Interviewer: A phenylalanine on a helix of the target, an ISNCY family transposase from Bacteroidota, sits among the aliphatic side chains of the site where an 81-residue minibinder is modelled.

The target sequence is: MAKVVFKNQTGNCPELFPVNIFDKIPENHPVRLVDTVVNSLDISDIIKEYKGGGTSAYHPRMMIKVLFYSYLSNVYSCRKIAKALHENIHFMFISGNSTPDFRTINDFRGKILKDSIKTLFAEVVKMLVEMG

The starting binder is: HLSEEEKEAIEAIMRVLRPMIADSARKFQRYSAELMIVRAKMGDSPDLKKLAKELERLLMKSLIAMFVSVYLYFYYHHRLQ

A model of the two together, with the target as the first chain:
Amino acid sequence: MAKVVFKNQTGNCPELFPVNIFDKIPENHPVRLVDTVVNSLDISDIIKEYKGGGTSAYHPRMMIKVLFYSYLSNVYSCRKIAKALHENIHFMFISGNSTPDFRTINDFRGKILKDSIKTLFAEVVKMLVEMG
Amino acid sequence: HLSEEEKEAIEAIMRVLRPMIADSARKFQRYSAELMIVRAKMGDSPDLKKLAKELERLLMKSLIAMFVSVYLYFYYHHRLQ
């Protein structure tokens, strides 16, 4: 079985320039909540479904962040999502400056809706049971 | 340490979050069931394909609402400890 390769996850790394533009996003902005919520998800079952041997894929956690924020923002068109990744500070923040094109977004969304959405629902239910 | 007013505010938030969790879970399960039926009947029907896409959007939105509400409930529950 060929090994899966993901593109690197990139966070808010220090830059040579003096300003991290993401610091201007308010603490209470919904994009920060989405980032935190998705970071708390156990997505190991989704990661297991990735096959190796192709070109590197974007990390599924980042892709989920983009989809969650886009849906909360009522942005559903993959072309509009891809455009927002280049133009909108909140989308740039949630993606870590990654810019998947519309076909990549569409393929990932299809995979989630077909294969993973019930698994994600089960993870939320598990969190509720563990709360007791 | 939290003041009594802070505890009361957190408990009020949690009381709102409980029905939000329940409502979003019910919506997720409803849209999931409806989507299964539509996909089984869909074939090449443009109208049913459009309905399936709308249900997919609603399914995703209900999942996201559930995640956010559950995360916030845990966050506030932990703060009361």

How do they meet?

Designer: That phenylalanine, target F121, touches both binder helices, and the second helix supplies most of the remaining interface. Every structure and effect on binding discussed here is inferred by computation, not measured. Each candidate is compared with the parent sequence, the best design so far.

Interviewer: What comes of changing the binder's I to V at position 21 and E to K at position 56?

Designer: The pair is predicted to be strongly deleterious. In the parent sequence, I21 on the first helix touches target L128, and E56 on the second lies against target L113. The candidate shortens one side chain and reverses the other's charge, but it has no reliable modelled pose, and neither substitution can be singled out.

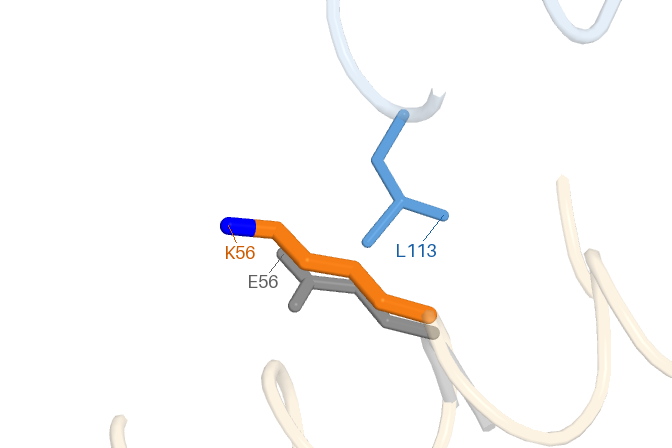
E to K at position 56, overlaid on the parent's pose near target L113, with the old side chain gray, the new one orange and target residues blue. The close-ups each come from a single predicted structure, whose polar contacts are dashed; the text follows the consensus of the predictions, so the two can differ.

Interviewer: And Y to T at binder position 71?

Designer: That is computed to be highly unfavorable. This second-helix tyrosine spans target L33, T36, V37 and S40. With threonine the binder cannot be placed confidently, perhaps because so short a side chain cannot cover that stretch of helix.

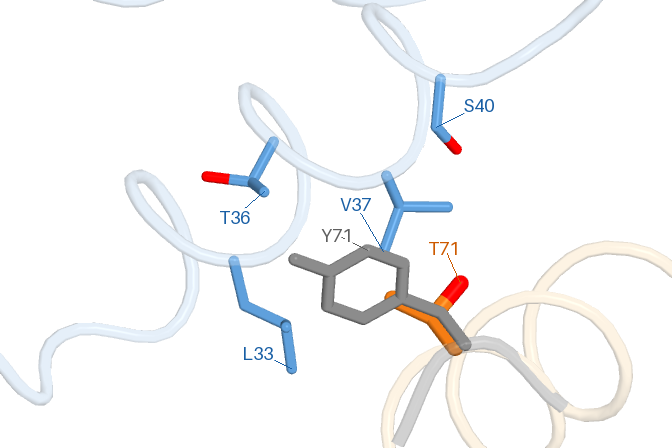
Y to T at position 71, overlaid on the parent's pose beside target L33, T36, V37 and S40.

Interviewer: How about L to N at position 63?

Designer: It is predicted to be severely deleterious. Binder L63 reaches from the second helix into target I117, L120 and F121. No dependable pose emerges with asparagine, whose amide would presumably shed water there without finding hydrogen-bond partners.

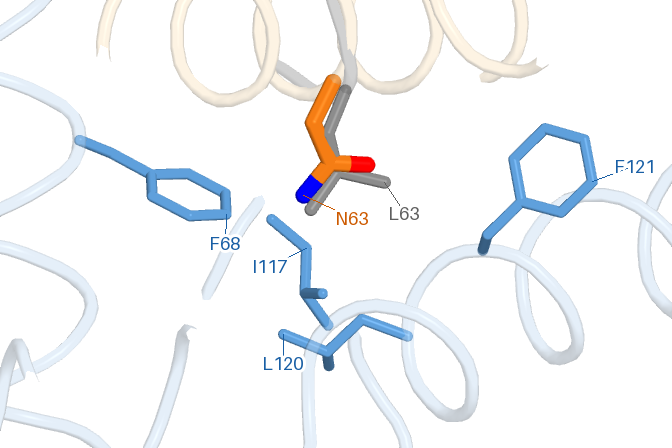
L to N at position 63, overlaid on the parent's pose among target F68, I117, L120 and F121.

Interviewer: What does M to F at position 66 do?

Designer: This substitution is computed to be strongly favorable, and it enters the parent sequence. Methionine on the second helix touches target F121 and V124; phenylalanine keeps both and adds V125. A broad, rigid ring probably fills this nonpolar surface better than a flexible chain. Elsewhere, binder L63 gains target F68, while binder Y71 loses target L33.

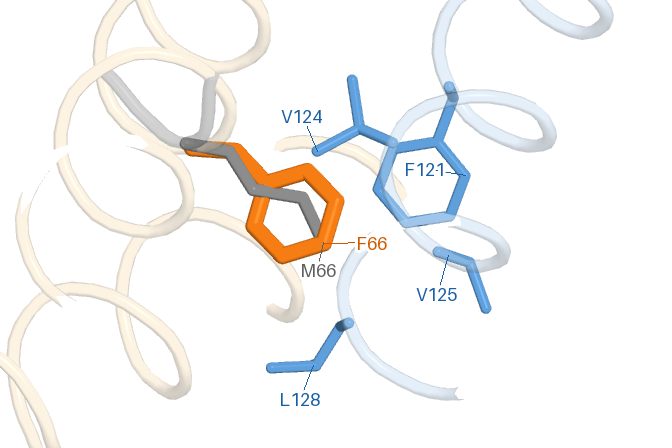
M to F at position 66, with target F121, V124, V125 and L128.

Interviewer: On the same helix, what about I to M at position 64?

Designer: Methionine is predicted to be strongly deleterious. Binder I64 rests against target F68. Methionine keeps that contact and adds target L72, while binder H77 picks up target M131, so the contacts do not explain the decline.

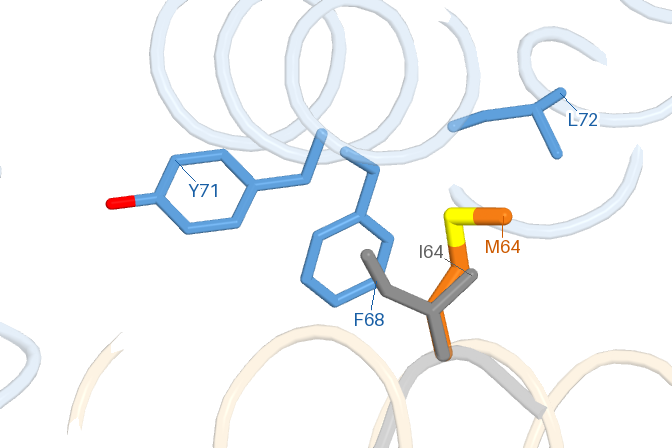
I to M at position 64, with target F68, Y71 and L72.

Interviewer: And I to Q at position 64?

Designer: It too is computed to be very unfavorable. Glutamine leaves target F68 and hydrogen-bonds to target N74, Y76 and the backbone of Y71. The binder shifts, gaining some contacts, but its E56 loses target L113 and its R57 loses target Y71 and Y76. The new hydrogen bonds apparently do not repay the disturbed packing.

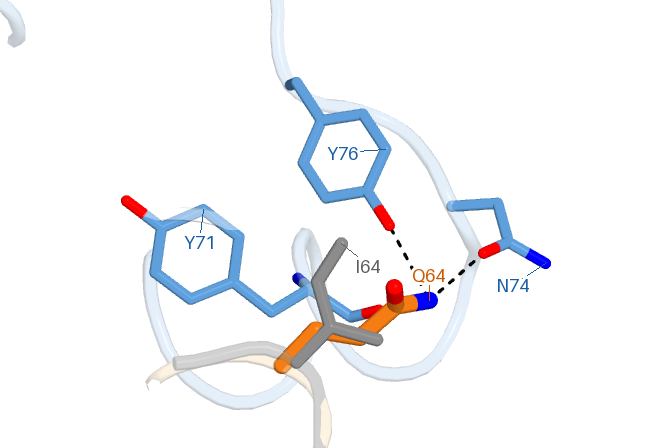
I to Q at position 64, with the parent overlaid on the new pose near target Y71, N74 and Y76.

Interviewer: What about I to T at position 64?

Designer: Threonine is predicted to be highly deleterious, and no trustworthy pose results. It branches like isoleucine but is smaller and carries a hydroxyl, which suggests that branching alone is not enough beside target F68.

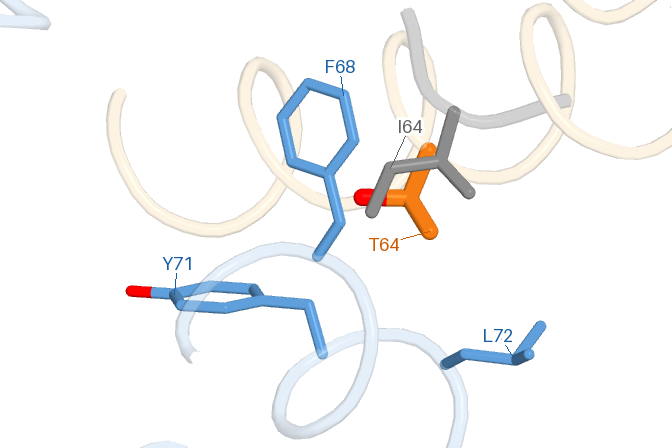
I to T at position 64, with target F68, Y71 and L72.

Interviewer: Suppose S to D at position 45 comes with I to V at position 64.

Designer: That candidate is computed to be unfavorable, so I64 stays. Binder position 45 lies in a loop, without lasting target contact either way. Valine keeps target F68 and adds L72, while binder Y71 trades target S40 for L33. The substitutions are not separated, but the series at 64 suggests a preference for isoleucine's particular size, shape and nonpolar character.

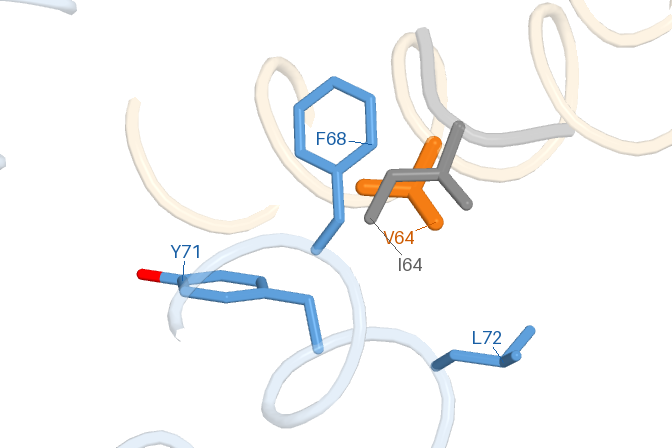
I to V at position 64, with target F68, Y71 and L72.

Interviewer: On the first helix, how does F to L at position 28 fare?

Designer: It is predicted to be strongly deleterious. Binder F28 lies against target I117 and F121, and with leucine the binder's placement becomes uncertain. Leucine is also hydrophobic, so the ring's reach or flat face probably matters.

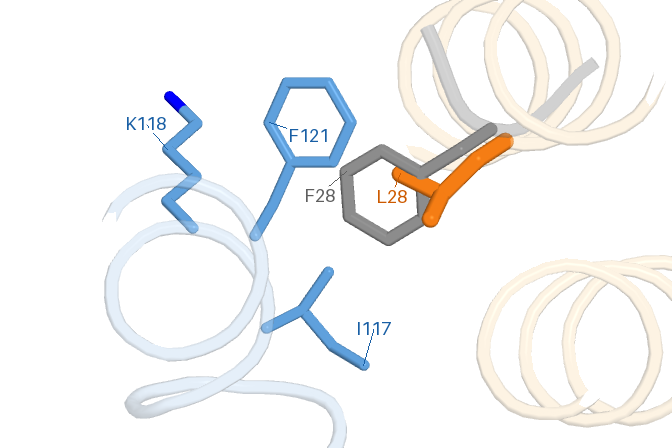
F to L at position 28, with target I117, K118 and F121.

Interviewer: What about M to E at position 36 with R to I at position 57?

Designer: Together they are predicted to be beneficial, and both join the parent sequence. On the first helix, M36 only grazes target K118, whereas glutamate forms a salt bridge with it. On the second, isoleucine keeps arginine's contacts with target Y71 and Y76, offering those rings an uncharged surface. Either change, or both, could account for the gain.

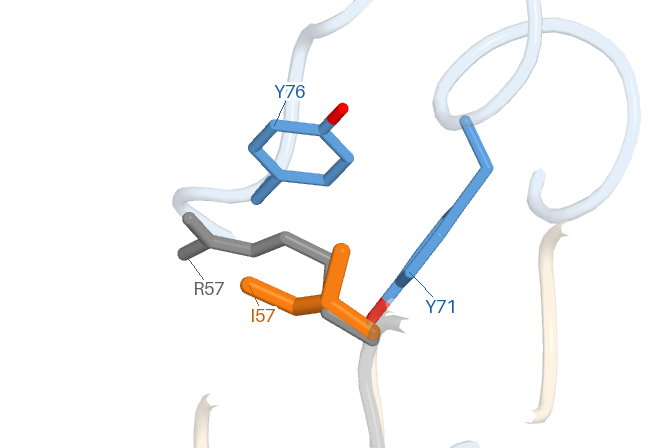
R to I at position 57, with target Y71 and Y76.

Interviewer: And F to I at position 74?

Designer: Isoleucine is computed to be favorable and is carried forward. Late in the second helix, the parent's F74 touches only target M131, while isoleucine touches both M127 and M131. The smaller, branched side chain may settle more easily against these methionines.

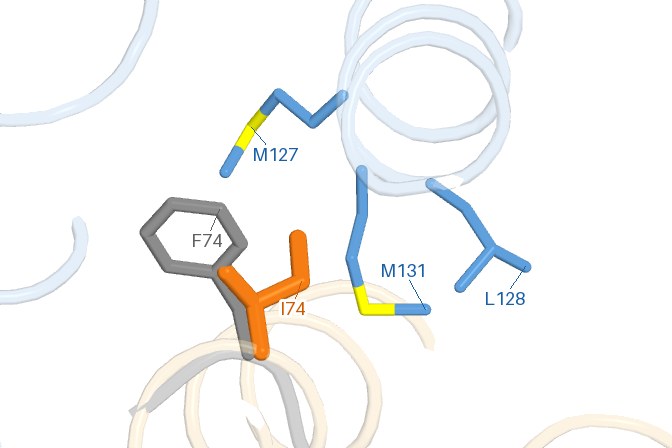
F to I at position 74, with target M127, L128 and M131.

Interviewer: What happens with L to F at position 63 and H to F at position 77?

Designer: The combination is predicted to be about neutral, leaving the parent sequence unchanged. Binder F63 retains leucine's contacts and adds target V124, while either residue at 77 touches target M131. Binder I74 gains target L128, but binder F67 loses target V38. Both rings may simply be tolerated, or their effects may cancel.

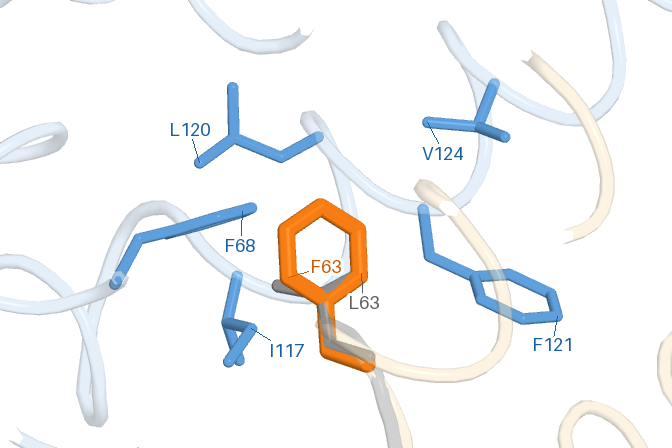
L to F at position 63, with target F68, I117, L120, F121 and V124.

Interviewer: How about Y to Q at binder position 71?

Designer: That is computed to be unfavorable. Tyrosine covers target T36, V37 and S40. Glutamine keeps V37, reaches target M127 and hydrogen-bonds to S40, but gives up T36. As with threonine, a polar side chain seems a poor replacement for the ring's broad surface.

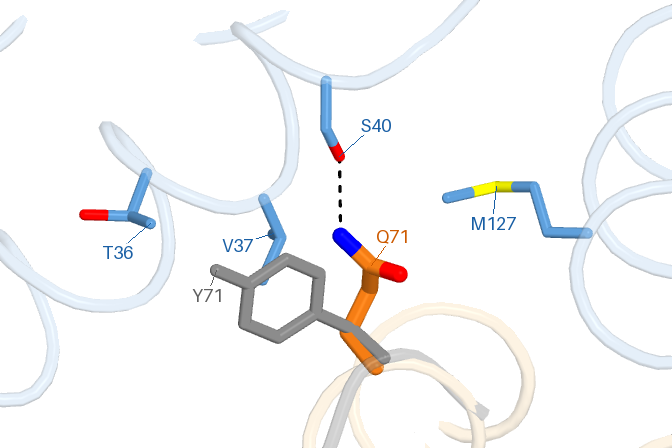
Y to Q at position 71, with target T36, V37, S40 and M127.

Interviewer: What does A to I at position 25 do?

Designer: It is predicted to be deleterious. Both residues touch target F121 from the first helix, but with isoleucine, binder L63 loses target F68. The extra bulk finds no new partner and may nudge the neighboring packing apart.

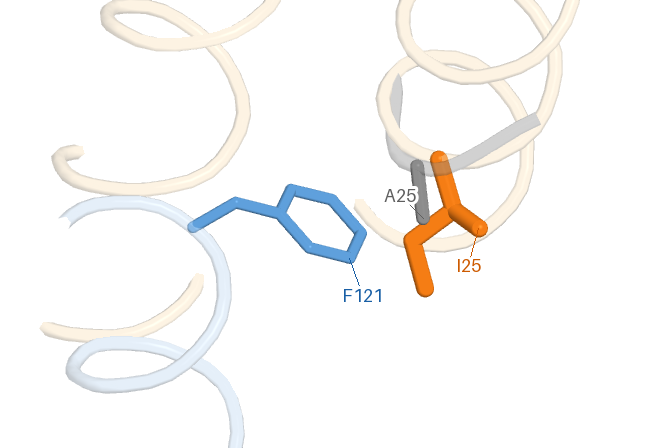
A to I at position 25, with target F121.

Interviewer: And I to V at position 57?

Designer: Valine is predicted to be essentially neutral, and the parent sequence keeps isoleucine. Both lie against target Y71 and Y76, so isoleucine's extra carbon seems to matter little here.

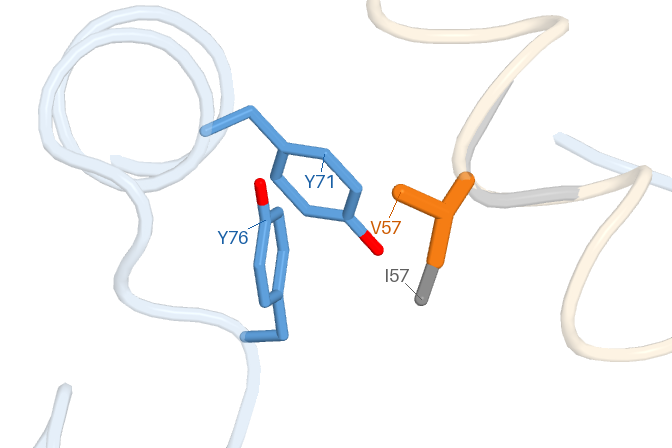
I to V at position 57, with target Y71 and Y76.

Interviewer: What about F to I at position 28?

Designer: This candidate is computed to be unfavorable, so F28 remains. Isoleucine holds target F121 but loses I117. Binder L59 also loses target I117, and binder L63 loses target F68 and L120, although binder M60 and F67 pick up those partners. As with leucine, the likely shortcoming is that a smaller aliphatic group cannot fill the ring's place.

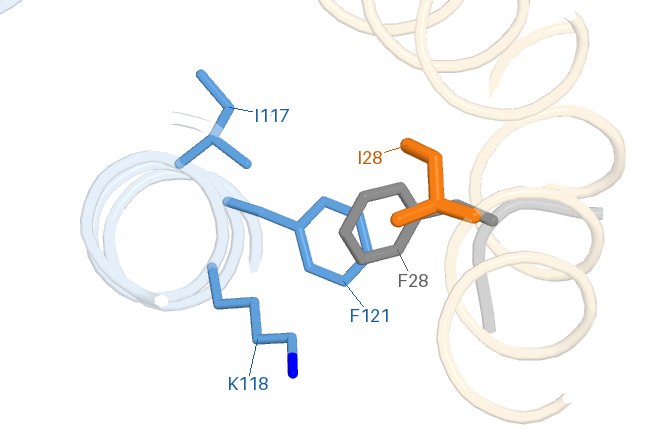
F to I at position 28, with target I117, K118 and F121.

Interviewer: Which candidate ranks best overall?

Designer: The one carrying M to E at position 36, R to I at position 57, M to F at position 66 and F to I at position 74. Against the start, that set is computed to be strongly favorable, and its interface is predicted with confidence.

Its sequence is: HLSEEEKEAIEAIMRVLRPMIADSARKFQRYSAELEIVRAKMGDSPDLKKLAKELEILLMKSLIAFFVSVYLYIYYHHRLQ

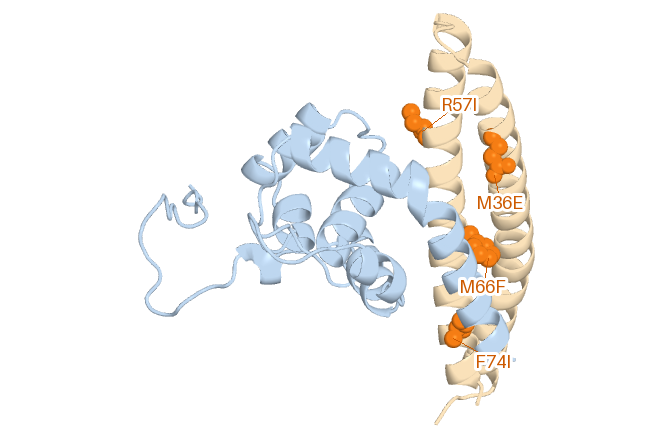
The whole final complex, with the target pale blue, the binder pale orange and side chains that differ from the start as orange spheres.

Interviewer: So what does this target want from a binder?

Designer: The predictions favor a closely fitted nonpolar face. Around target F121, that means aromatic rings at binder positions 28 and 66, a small alanine at 25 and a hydrophobic residue such as leucine at 63. They also favor isoleucine at 64 against target F68, tyrosine at 71 across target T36, V37 and S40, and isoleucine at 74 against the target's methionines. Binder F67 packs centrally and binder K61 hydrogen-bonds to target N74 and Y76, though neither is varied.

At the edges, glutamate at 36 facing target K118 and a branched nonpolar residue at 57 are favored as a pair. The predictions argue against polar side chains at 63 or 64, added bulk at 25, and removing the rings at 28 or 71. As methionine and glutamine at 64 illustrate, an added contact or hydrogen bond need not improve predicted binding.